Side-chain substitutions in a minibinder against a YCII-related protein

The target is a YCII-related domain-containing protein from Flaviaesturariibacter, possibly a single domain of it. The binder is a helical miniprotein of 92 residues.

Target sequence: MFLINLTYRVAPDEVDRHLDAHRVFLERGYADGHFICSGPKAPRTGGIILARGDYDSIMRLIAEDPFYVHSVAEYHLQEFQPTMWAKGFDLTPGPSPGGEG

Starting binder sequence: SELREAYMEAADLLTRGGSVEEILRILKRLYRILKKEGDKEQAEAIRKVYKALKKGASADELQRILEENEDKLSRVIKVLIRAFIRIYREKQ

A model of the two together, with the target as the first chain:
Amino acid sequence: MFLINLTYRVAPDEVDRHLDAHRVFLERGYADGHFICSGPKAPRTGGIILARGDYDSIMRLIAEDPFYVHSVAEYHLQEFQPTMWAKGFDLTPGPSPGGEG
Amino acid sequence: SELREAYMEAADLLTRGGSVEEILRILKRLYRILKKEGDKEQAEAIRKVYKALKKGASADELQRILEENEDKLSRVIKVLIRAFIRIYREKQ
């Protein structure tokens, strides 16, 4: 699994210009099973995306993020292996290539 | 895929703040792709938004059409149409 940490490197009005397109990107990531949750940081200096998939798949997704394409944010990827989780939130590895188990 | 390419075109339009004519072209493109892929319910829901916008419906009317058809639309297309309505509302 990956924690994707976005830090904005542009002014809030420039972030807002790309926000609608970024939300379409987020929904694409949810629809293909990669994204688990996402949201703005507190304070709102960026965002966090919790994602499943292999490194190459995650990097291909990020390459299509308007925030990446337009240099709105810096990206830090932290890989981890979940071994504990709340009931109803099974974070074992998935999706497999081309789908979810 | 054709659908992915259409989503990328739509994202670019959202960033630029494109014209009503550009919004209409993307809605028509999405309709044609989804109809071709056999997703007739989603395609028809998009067509309703397209036709209303082409006839000059208000942003509020487009929002009502979106809400009436939400159960037929993917989350990606719902977010996209909401964003198109926001751009359209700013032009009125």

The site is helical. Target Ala21, Val24 and Pro66 offer small nonpolar surfaces among the acidic Asp20, Glu27 and Glu64, the basic Arg23 and Arg28, and the histidines His18 and His70. The binder meets it with helix 1 (Arg4, Tyr7, Met8, Leu14, Thr15) and helix 5 (Arg75, Val76, Val79, Leu80, Ala83, Arg86).

All structures and outcomes here are model predictions, plausible but never measured. Each round makes substitutions in the best design so far and is compared with that design.

Round 1. Together, p.Arg4Ala, p.Arg75Lys and p.Leu80Gln are predicted to be very harmful, and the starting design stays. Binder Arg4 and Arg75 form salt bridges with target Glu64 and Glu27, while Leu80 rests on target Val24. The variant has no reliable placement, so its contacts are unknown. Alanine cannot make a salt bridge, and glutamine is a polar partner for valine; either may matter.

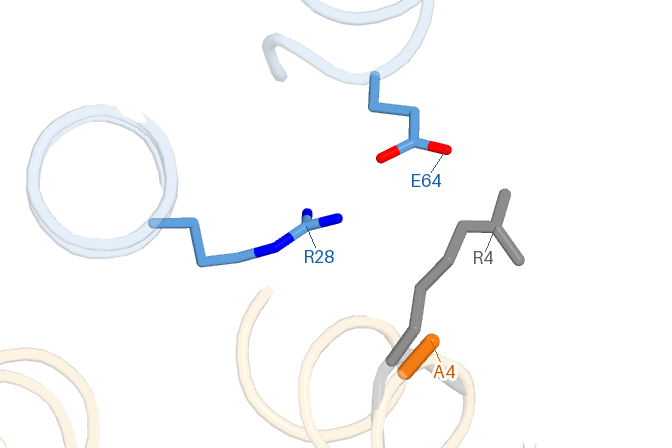
p.Arg4Ala on the earlier complex near target Arg28 and Glu64, with the old side chain gray, the new one orange and target residues blue. These views use one predicted model apiece and draw its polar contacts as dashes; only those that persist from model to model count as bonds in the text.

Round 2. The pair p.Thr15Ser and p.Glu90Lys is computed to be favorable, and both are carried forward. Binder Thr15 lies against target His18 and His70; serine keeps the His70 contact and hydrogen-bonds to His18. Dropping threonine's methyl group may let the hydroxyl turn toward the ring. Binder position 90, in helix 5, has no lasting target contact with either residue, though its charge reversal could contribute.

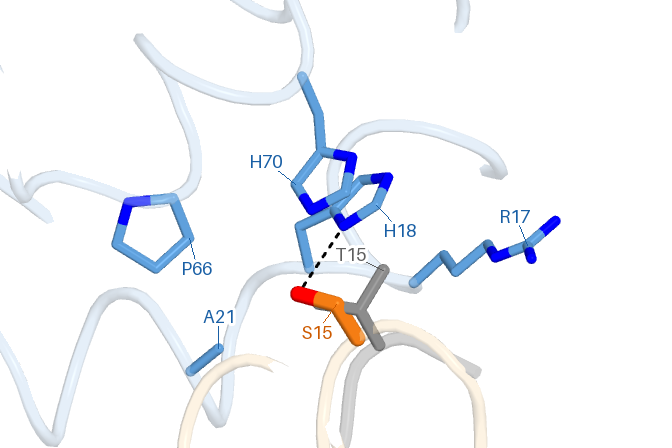
p.Thr15Ser with target His18, His70 and their neighbors.

Round 3. Combining p.Arg4Asn, p.Arg75Thr and p.Leu80Arg is computed to be strongly unfavorable, and none is kept. The model cannot settle on a complex. Short neutral side chains replace the binder's partners for target Glu64 and Glu27, and a long charged one replaces the leucine covering Val24. Each is a plausible cause.

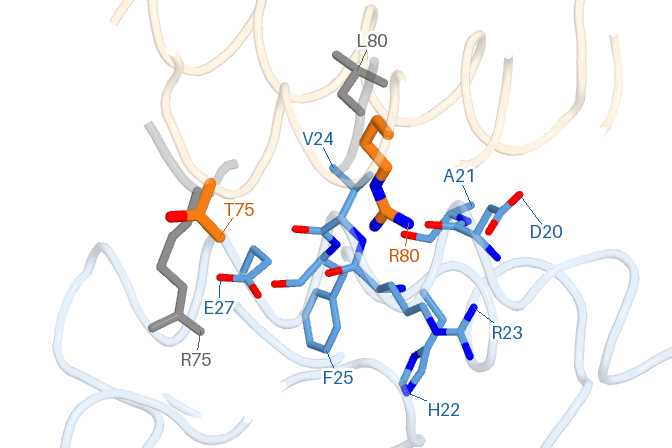
p.Arg75Thr and p.Leu80Arg overlaid on the earlier complex, near target Arg23, Val24 and Glu27.

Round 4. The set p.Met8Leu, p.Ser74Thr and p.Ala83Gly is predicted to be harmless but no improvement, so it is left behind. Leucine meets target Glu64 as methionine does, and binder loop position 74 stays clear of the target. Glycine only grazes target Asp20, where alanine sits against it. Binder Ala11 gains contact with target Ala21, while Ser15 loses His70 and Leu80 loses Val24. These shifts may offset one another.

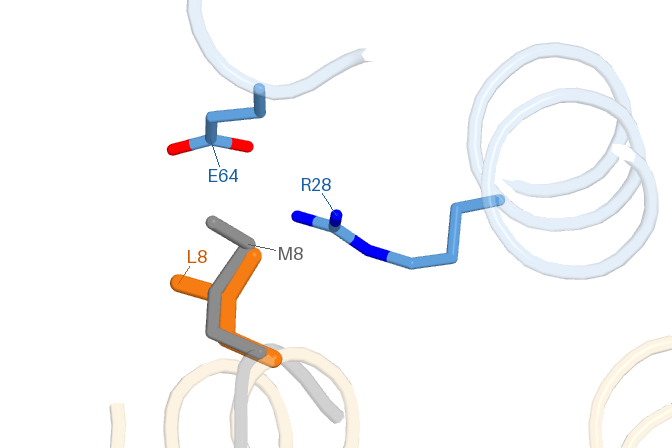
p.Met8Leu beside target Arg28 and Glu64.

Round 5. With p.Met8Phe, p.Val76Thr and p.Ala83Leu, the predicted effect is severely harmful, and the variant is dropped. No dependable binding arrangement emerges. Phenylalanine and leucine add bulk where the binder already touches target Glu64 and Asp20, which may crowd the interface. Threonine keeps valine's shape but adds polarity against target Glu27 and Arg28.

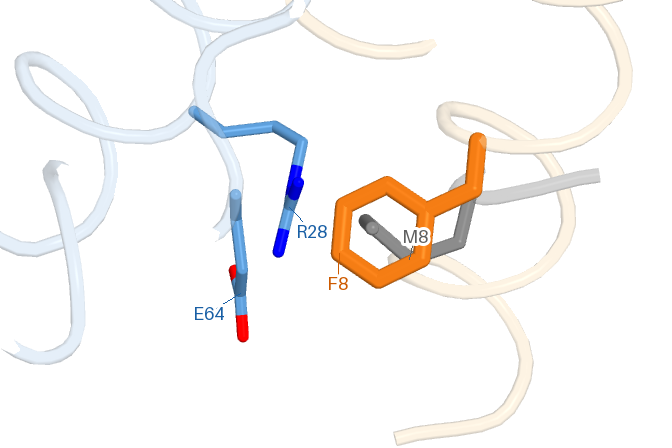
p.Met8Phe superimposed on the earlier complex, near target Arg28 and Glu64.

Round 6. The substitutions p.Met8Leu, p.Leu13Val and p.Val79Thr are predicted to be helpful, and all join the best design so far. Binder Leu8 still meets target Glu64, position 13 has no lasting contact before or after, and Thr79 touches target Arg23, Val24 and Glu27 just as valine does. These unchanged contacts do not explain the gain. A hydroxyl may suit the charged surroundings of position 79, but that substitution is not tested alone.

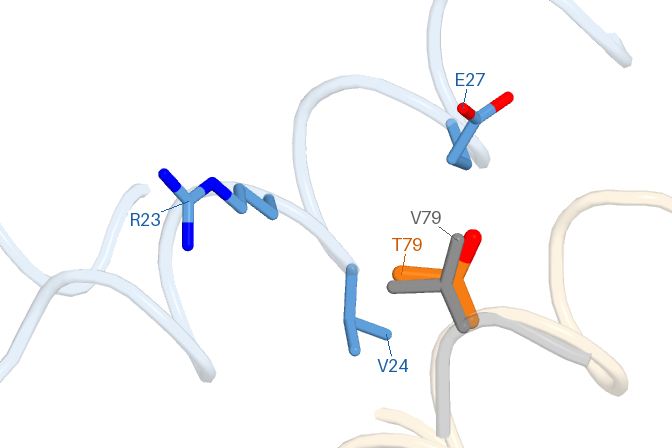
p.Val79Thr facing target Arg23, Val24 and Glu27.

Round 7. Making p.Leu14Tyr, p.Ser15Ala and p.Leu80Ile is computed to be highly unfavorable, so the round 6 design stands. The variant's position on the target is uncertain. Alanine lacks the hydroxyl that bonds to target His18, and tyrosine may be too large where binder Leu14 meets Ala21. Isoleucine branches closer to the backbone than leucine and could fit target Val24 differently.

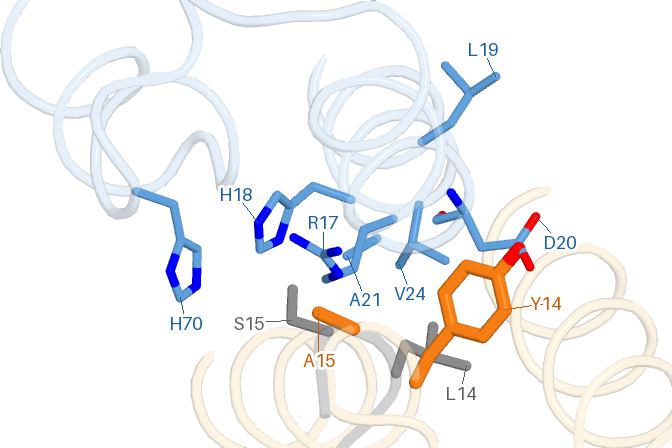
p.Ser15Ala and p.Leu14Tyr placed on the earlier complex, near target His18, Ala21 and His70.

Round 8. A large harmful effect is predicted for p.Asp12Glu with p.Leu80Met, and neither is retained. Binder position 12 makes no persistent target contact as either acid, and methionine lies against target Val24 as leucine does. The contacts leave the loss unexplained. Flexible methionine may fit less snugly, although an indirect effect from position 12 remains possible.

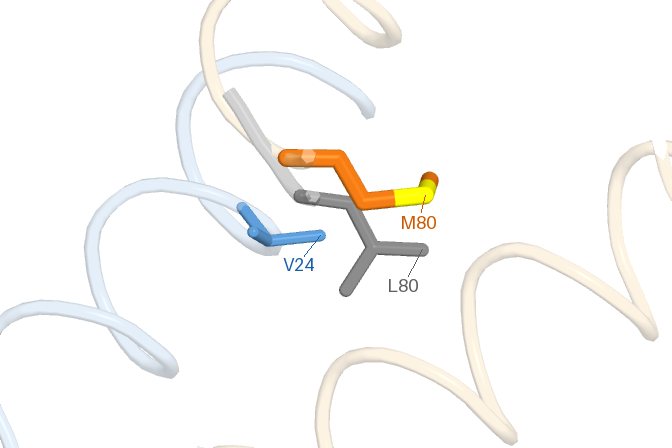
p.Leu80Met next to target Val24.

Round 9. The combination p.Arg4Met, p.Leu14Thr and p.Thr79Glu is computed to be very unfavorable and is discarded. It yields no trustworthy complex. Methionine keeps much of arginine's length but cannot form its salt bridge with target Glu64, and threonine offers target Ala21 less nonpolar surface than leucine. Glutamate at binder position 79 could attract target Arg23 but also repel Glu27.

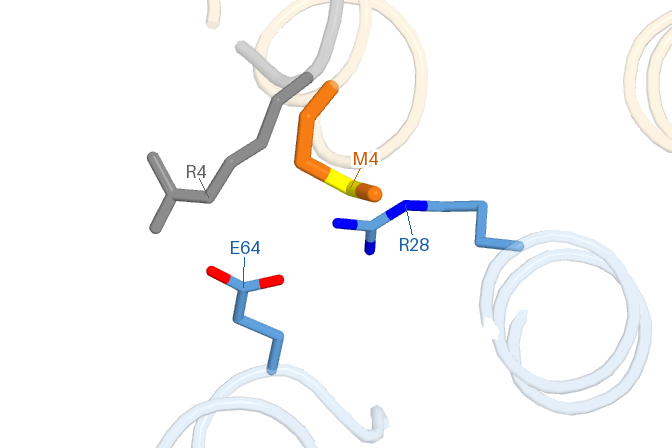
p.Arg4Met overlaid on the earlier complex, beside target Arg28 and Glu64.

Round 10. Introducing p.Arg4Asp, p.Leu8Ile and p.Arg75Gln is predicted to be very harmful, leaving the best design so far unchanged. The model finds no convincing placement. Aspartate might suit target Arg28, yet it puts a negative charge near Glu64, the residue that binder position 8 also touches. Glutamine removes the charge paired with target Glu27, so lost electrostatic attraction is a reasonable guess.

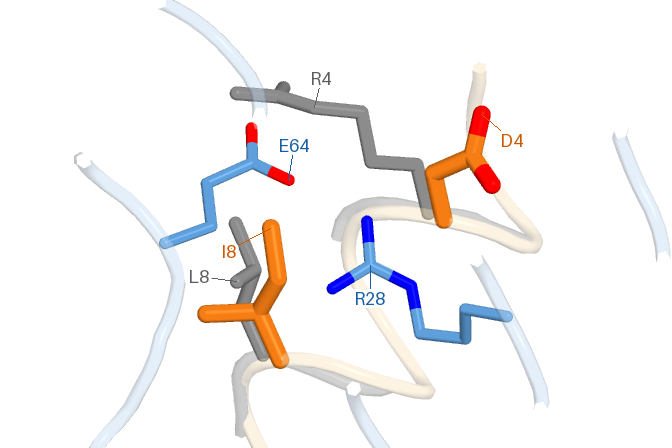
p.Arg4Asp and p.Leu8Ile set on the earlier complex, near target Arg28 and Glu64.

Round 11. Taken together, p.Leu8Met, p.Arg75Gln and p.Val76Ala are computed to be strongly unfavorable and are not adopted. Binder Met8 keeps the contact with target Glu64. Gln75 still touches target Glu27 but without the salt bridge, and Ala76 keeps Glu27 while losing Arg28. Elsewhere, binder Ser15 loses target His70, Arg4 settles against Glu64, Tyr7 reaches Val24, and Arg86 moves away from the like-charged Arg23. The gains apparently fail to offset the lost charge pair and packing.

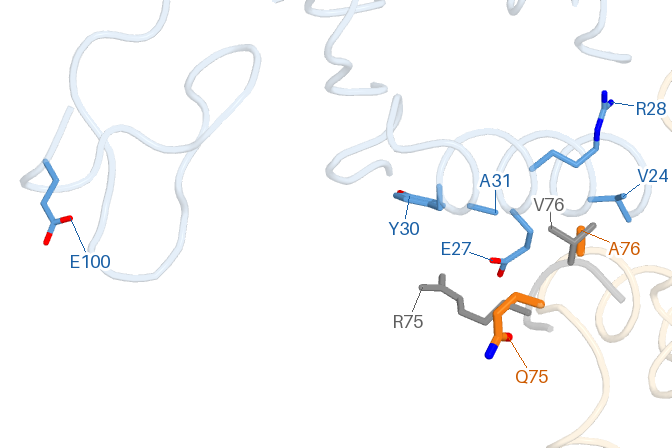
p.Val76Ala and p.Arg75Gln with target Val24, Glu27 and Arg28.

Round 12. For p.Tyr7Phe plus p.Val76Ala, the prediction is again very harmful, and both are set aside. Binder Tyr7 and Val76 each lie against target Arg28, and the variant cannot be placed reliably. Removing a hydroxyl from one and trimming the other may leave that arginine poorly accommodated, even though the binder's own arginines remain.

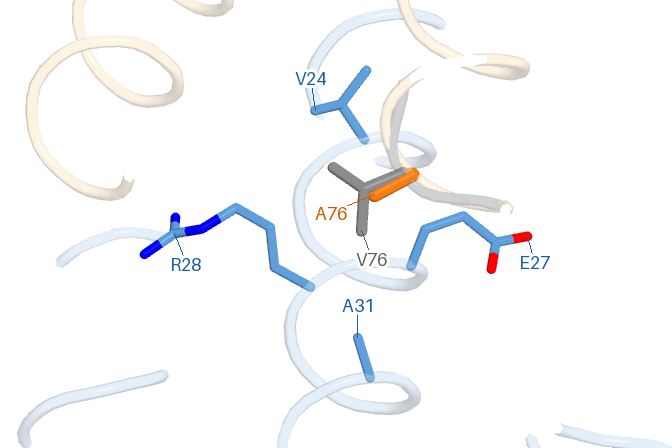
p.Val76Ala superimposed on the earlier complex, near target Val24, Glu27 and Arg28.

Round 13. The set p.Arg4Tyr, p.Ser15Gln and p.Leu80Met is computed to be sharply unfavorable and goes no further. Its binding geometry is unresolved. Tyrosine gives up the salt bridge to target Glu64, and methionine changes the side chain covering Val24. Glutamine can hydrogen-bond, but may be too long to do so where binder Ser15 meets target His18 and His70.

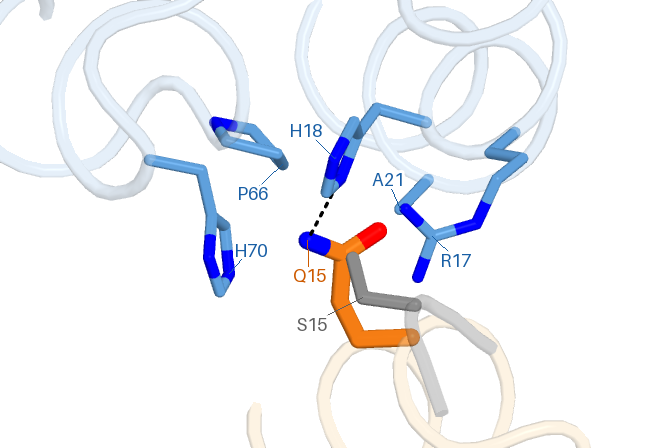
p.Ser15Gln near target His18, Pro66 and His70.

Round 14. The substitutions p.Arg4Glu, p.Leu8Glu and p.Leu14Tyr are predicted to be severely harmful and are rejected. No credible complex is obtained. Both new glutamates occupy binder positions that face target Glu64, so repulsion is likely. Tyrosine again puts a large ring where leucine meets the small target Ala21.

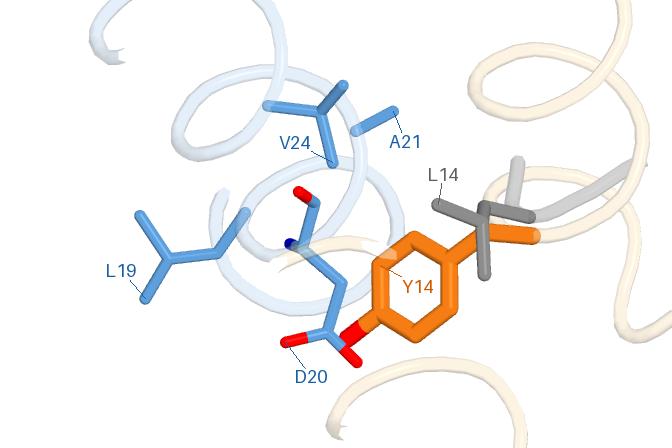
p.Leu14Tyr placed on the earlier complex, beside target Asp20, Ala21 and Val24.

Round 15. Pairing p.Leu14Val with p.Val76Gln is computed to be highly unfavorable, and the round 6 design remains. The model cannot position this variant with confidence. Valine may fall short of target Ala21, while glutamine replaces a compact nonpolar group against Glu27 and Arg28. Charged residues have nonpolar stems, so their best neighbor need not be polar.

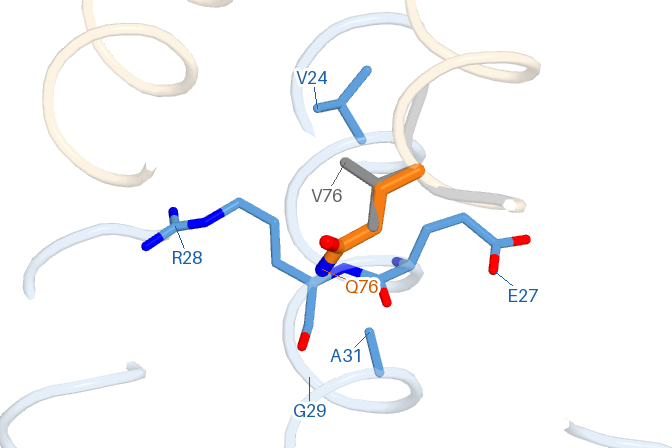
p.Val76Gln overlaid on the earlier complex, near target Glu27, Arg28 and Ala31.

Round 16. The pair p.Glu22Asp and p.Arg47Tyr is predicted to be harmless, with no clear benefit, and is not carried forward. These binder positions lie in helices 2 and 3 and have no lasting target contact before or after. That probably explains why even exchanging a charged residue for an aromatic one changes little.

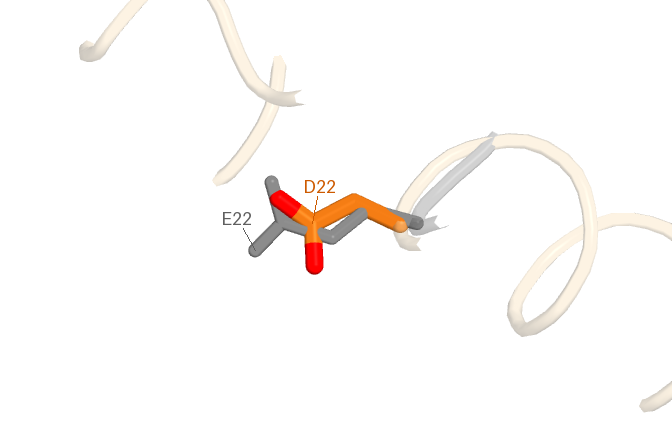
p.Glu22Asp, with no target residue near enough to draw.

Round 17. Applying p.Arg4Ile, p.Tyr7Phe and p.Ala11Leu is computed to be very unfavorable, and none is kept. The variant lacks a well-defined placement. Isoleucine cannot pair its side chain ionically with target Glu64, and phenylalanine removes the hydroxyl from the ring beside Arg28. Binder Ala11 only brushes target Ala21 and Pro66, but the gap may be too small for leucine.

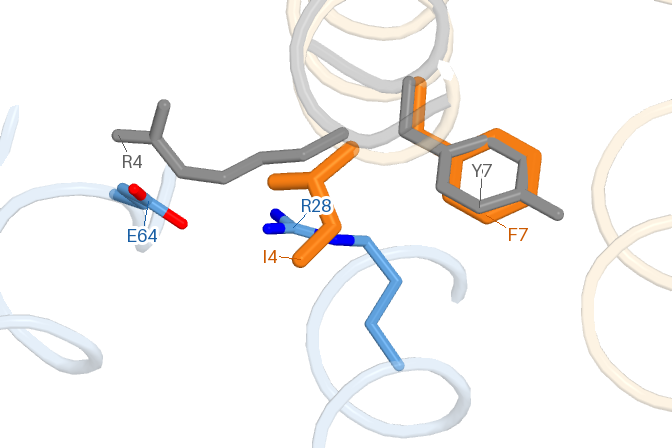
p.Arg4Ile and p.Tyr7Phe set on the earlier complex, near target Arg28 and Glu64.

Round 18. The aromatic substitutions p.Arg75Tyr, p.Thr79Trp and p.Ala83Tyr are predicted to be strongly harmful and are dropped. No reliable complex results. Tyrosine at binder position 75 forfeits the salt bridge with target Glu27. The other rings replace small side chains already touching target Arg23, Val24, Glu27 and Asp20, and may push helix 5 away.

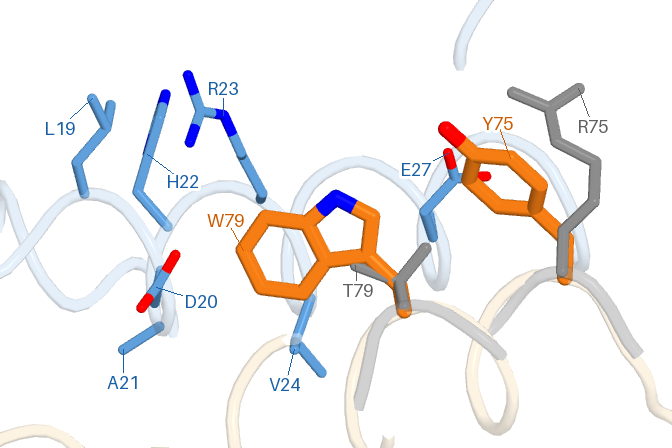
p.Arg75Tyr and p.Thr79Trp superimposed on the earlier complex, near target Arg23, Val24 and Glu27.

The best design overall is that of round 6, carrying p.Met8Leu, p.Leu13Val, p.Thr15Ser, p.Val79Thr and p.Glu90Lys. It is computed to be far more favorable than the start, and its interface is modelled with confidence.

Final binder sequence: SELREAYLEAADVLSRGGSVEEILRILKRLYRILKKEGDKEQAEAIRKVYKALKKGASADELQRILEENEDKLSRVIKTLIRAFIRIYRKKQ

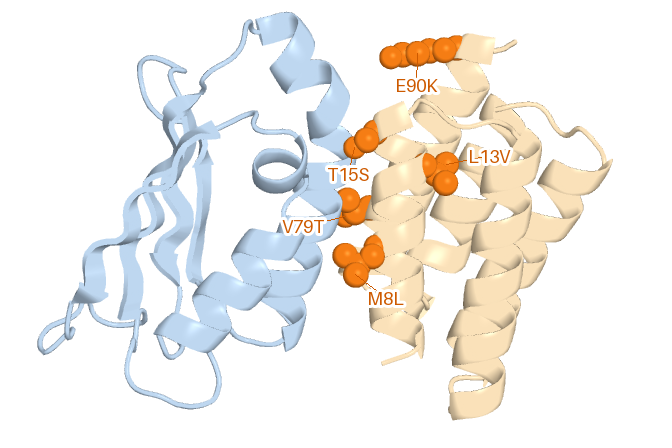
The whole final complex, with the target pale blue, the binder pale orange and side chains that differ from the start as orange spheres.

What does this target want from a binder? Because substitutions always come in groups, the preferences at individual positions are inferences. The predictions favor arginines at binder positions 4 and 75, paired with target Glu64 and Glu27. Every variant replacing either fares much worse, including one with lysine at 75. Binder Arg86, never varied, adds a salt bridge with target Asp20.

Between these charges, the predictions favor closely fitting side chains: Leu14 on target Ala21, Leu80 on Val24, Leu8 beside Glu64, Tyr7 on Arg28, and Val76 across Glu27 and Arg28. Small hydroxyl-bearing residues appear to suit position 15, where serine bonds to target His18, and position 79, where threonine meets Arg23, Val24 and Glu27. Positions 11 and 83 seem best kept small.

The predictions argue against acidic residues facing target Glu64 or Glu27, added bulk at binder positions 11, 14, 79 and 83, and replacing Val76 or Leu80, even with similar residues.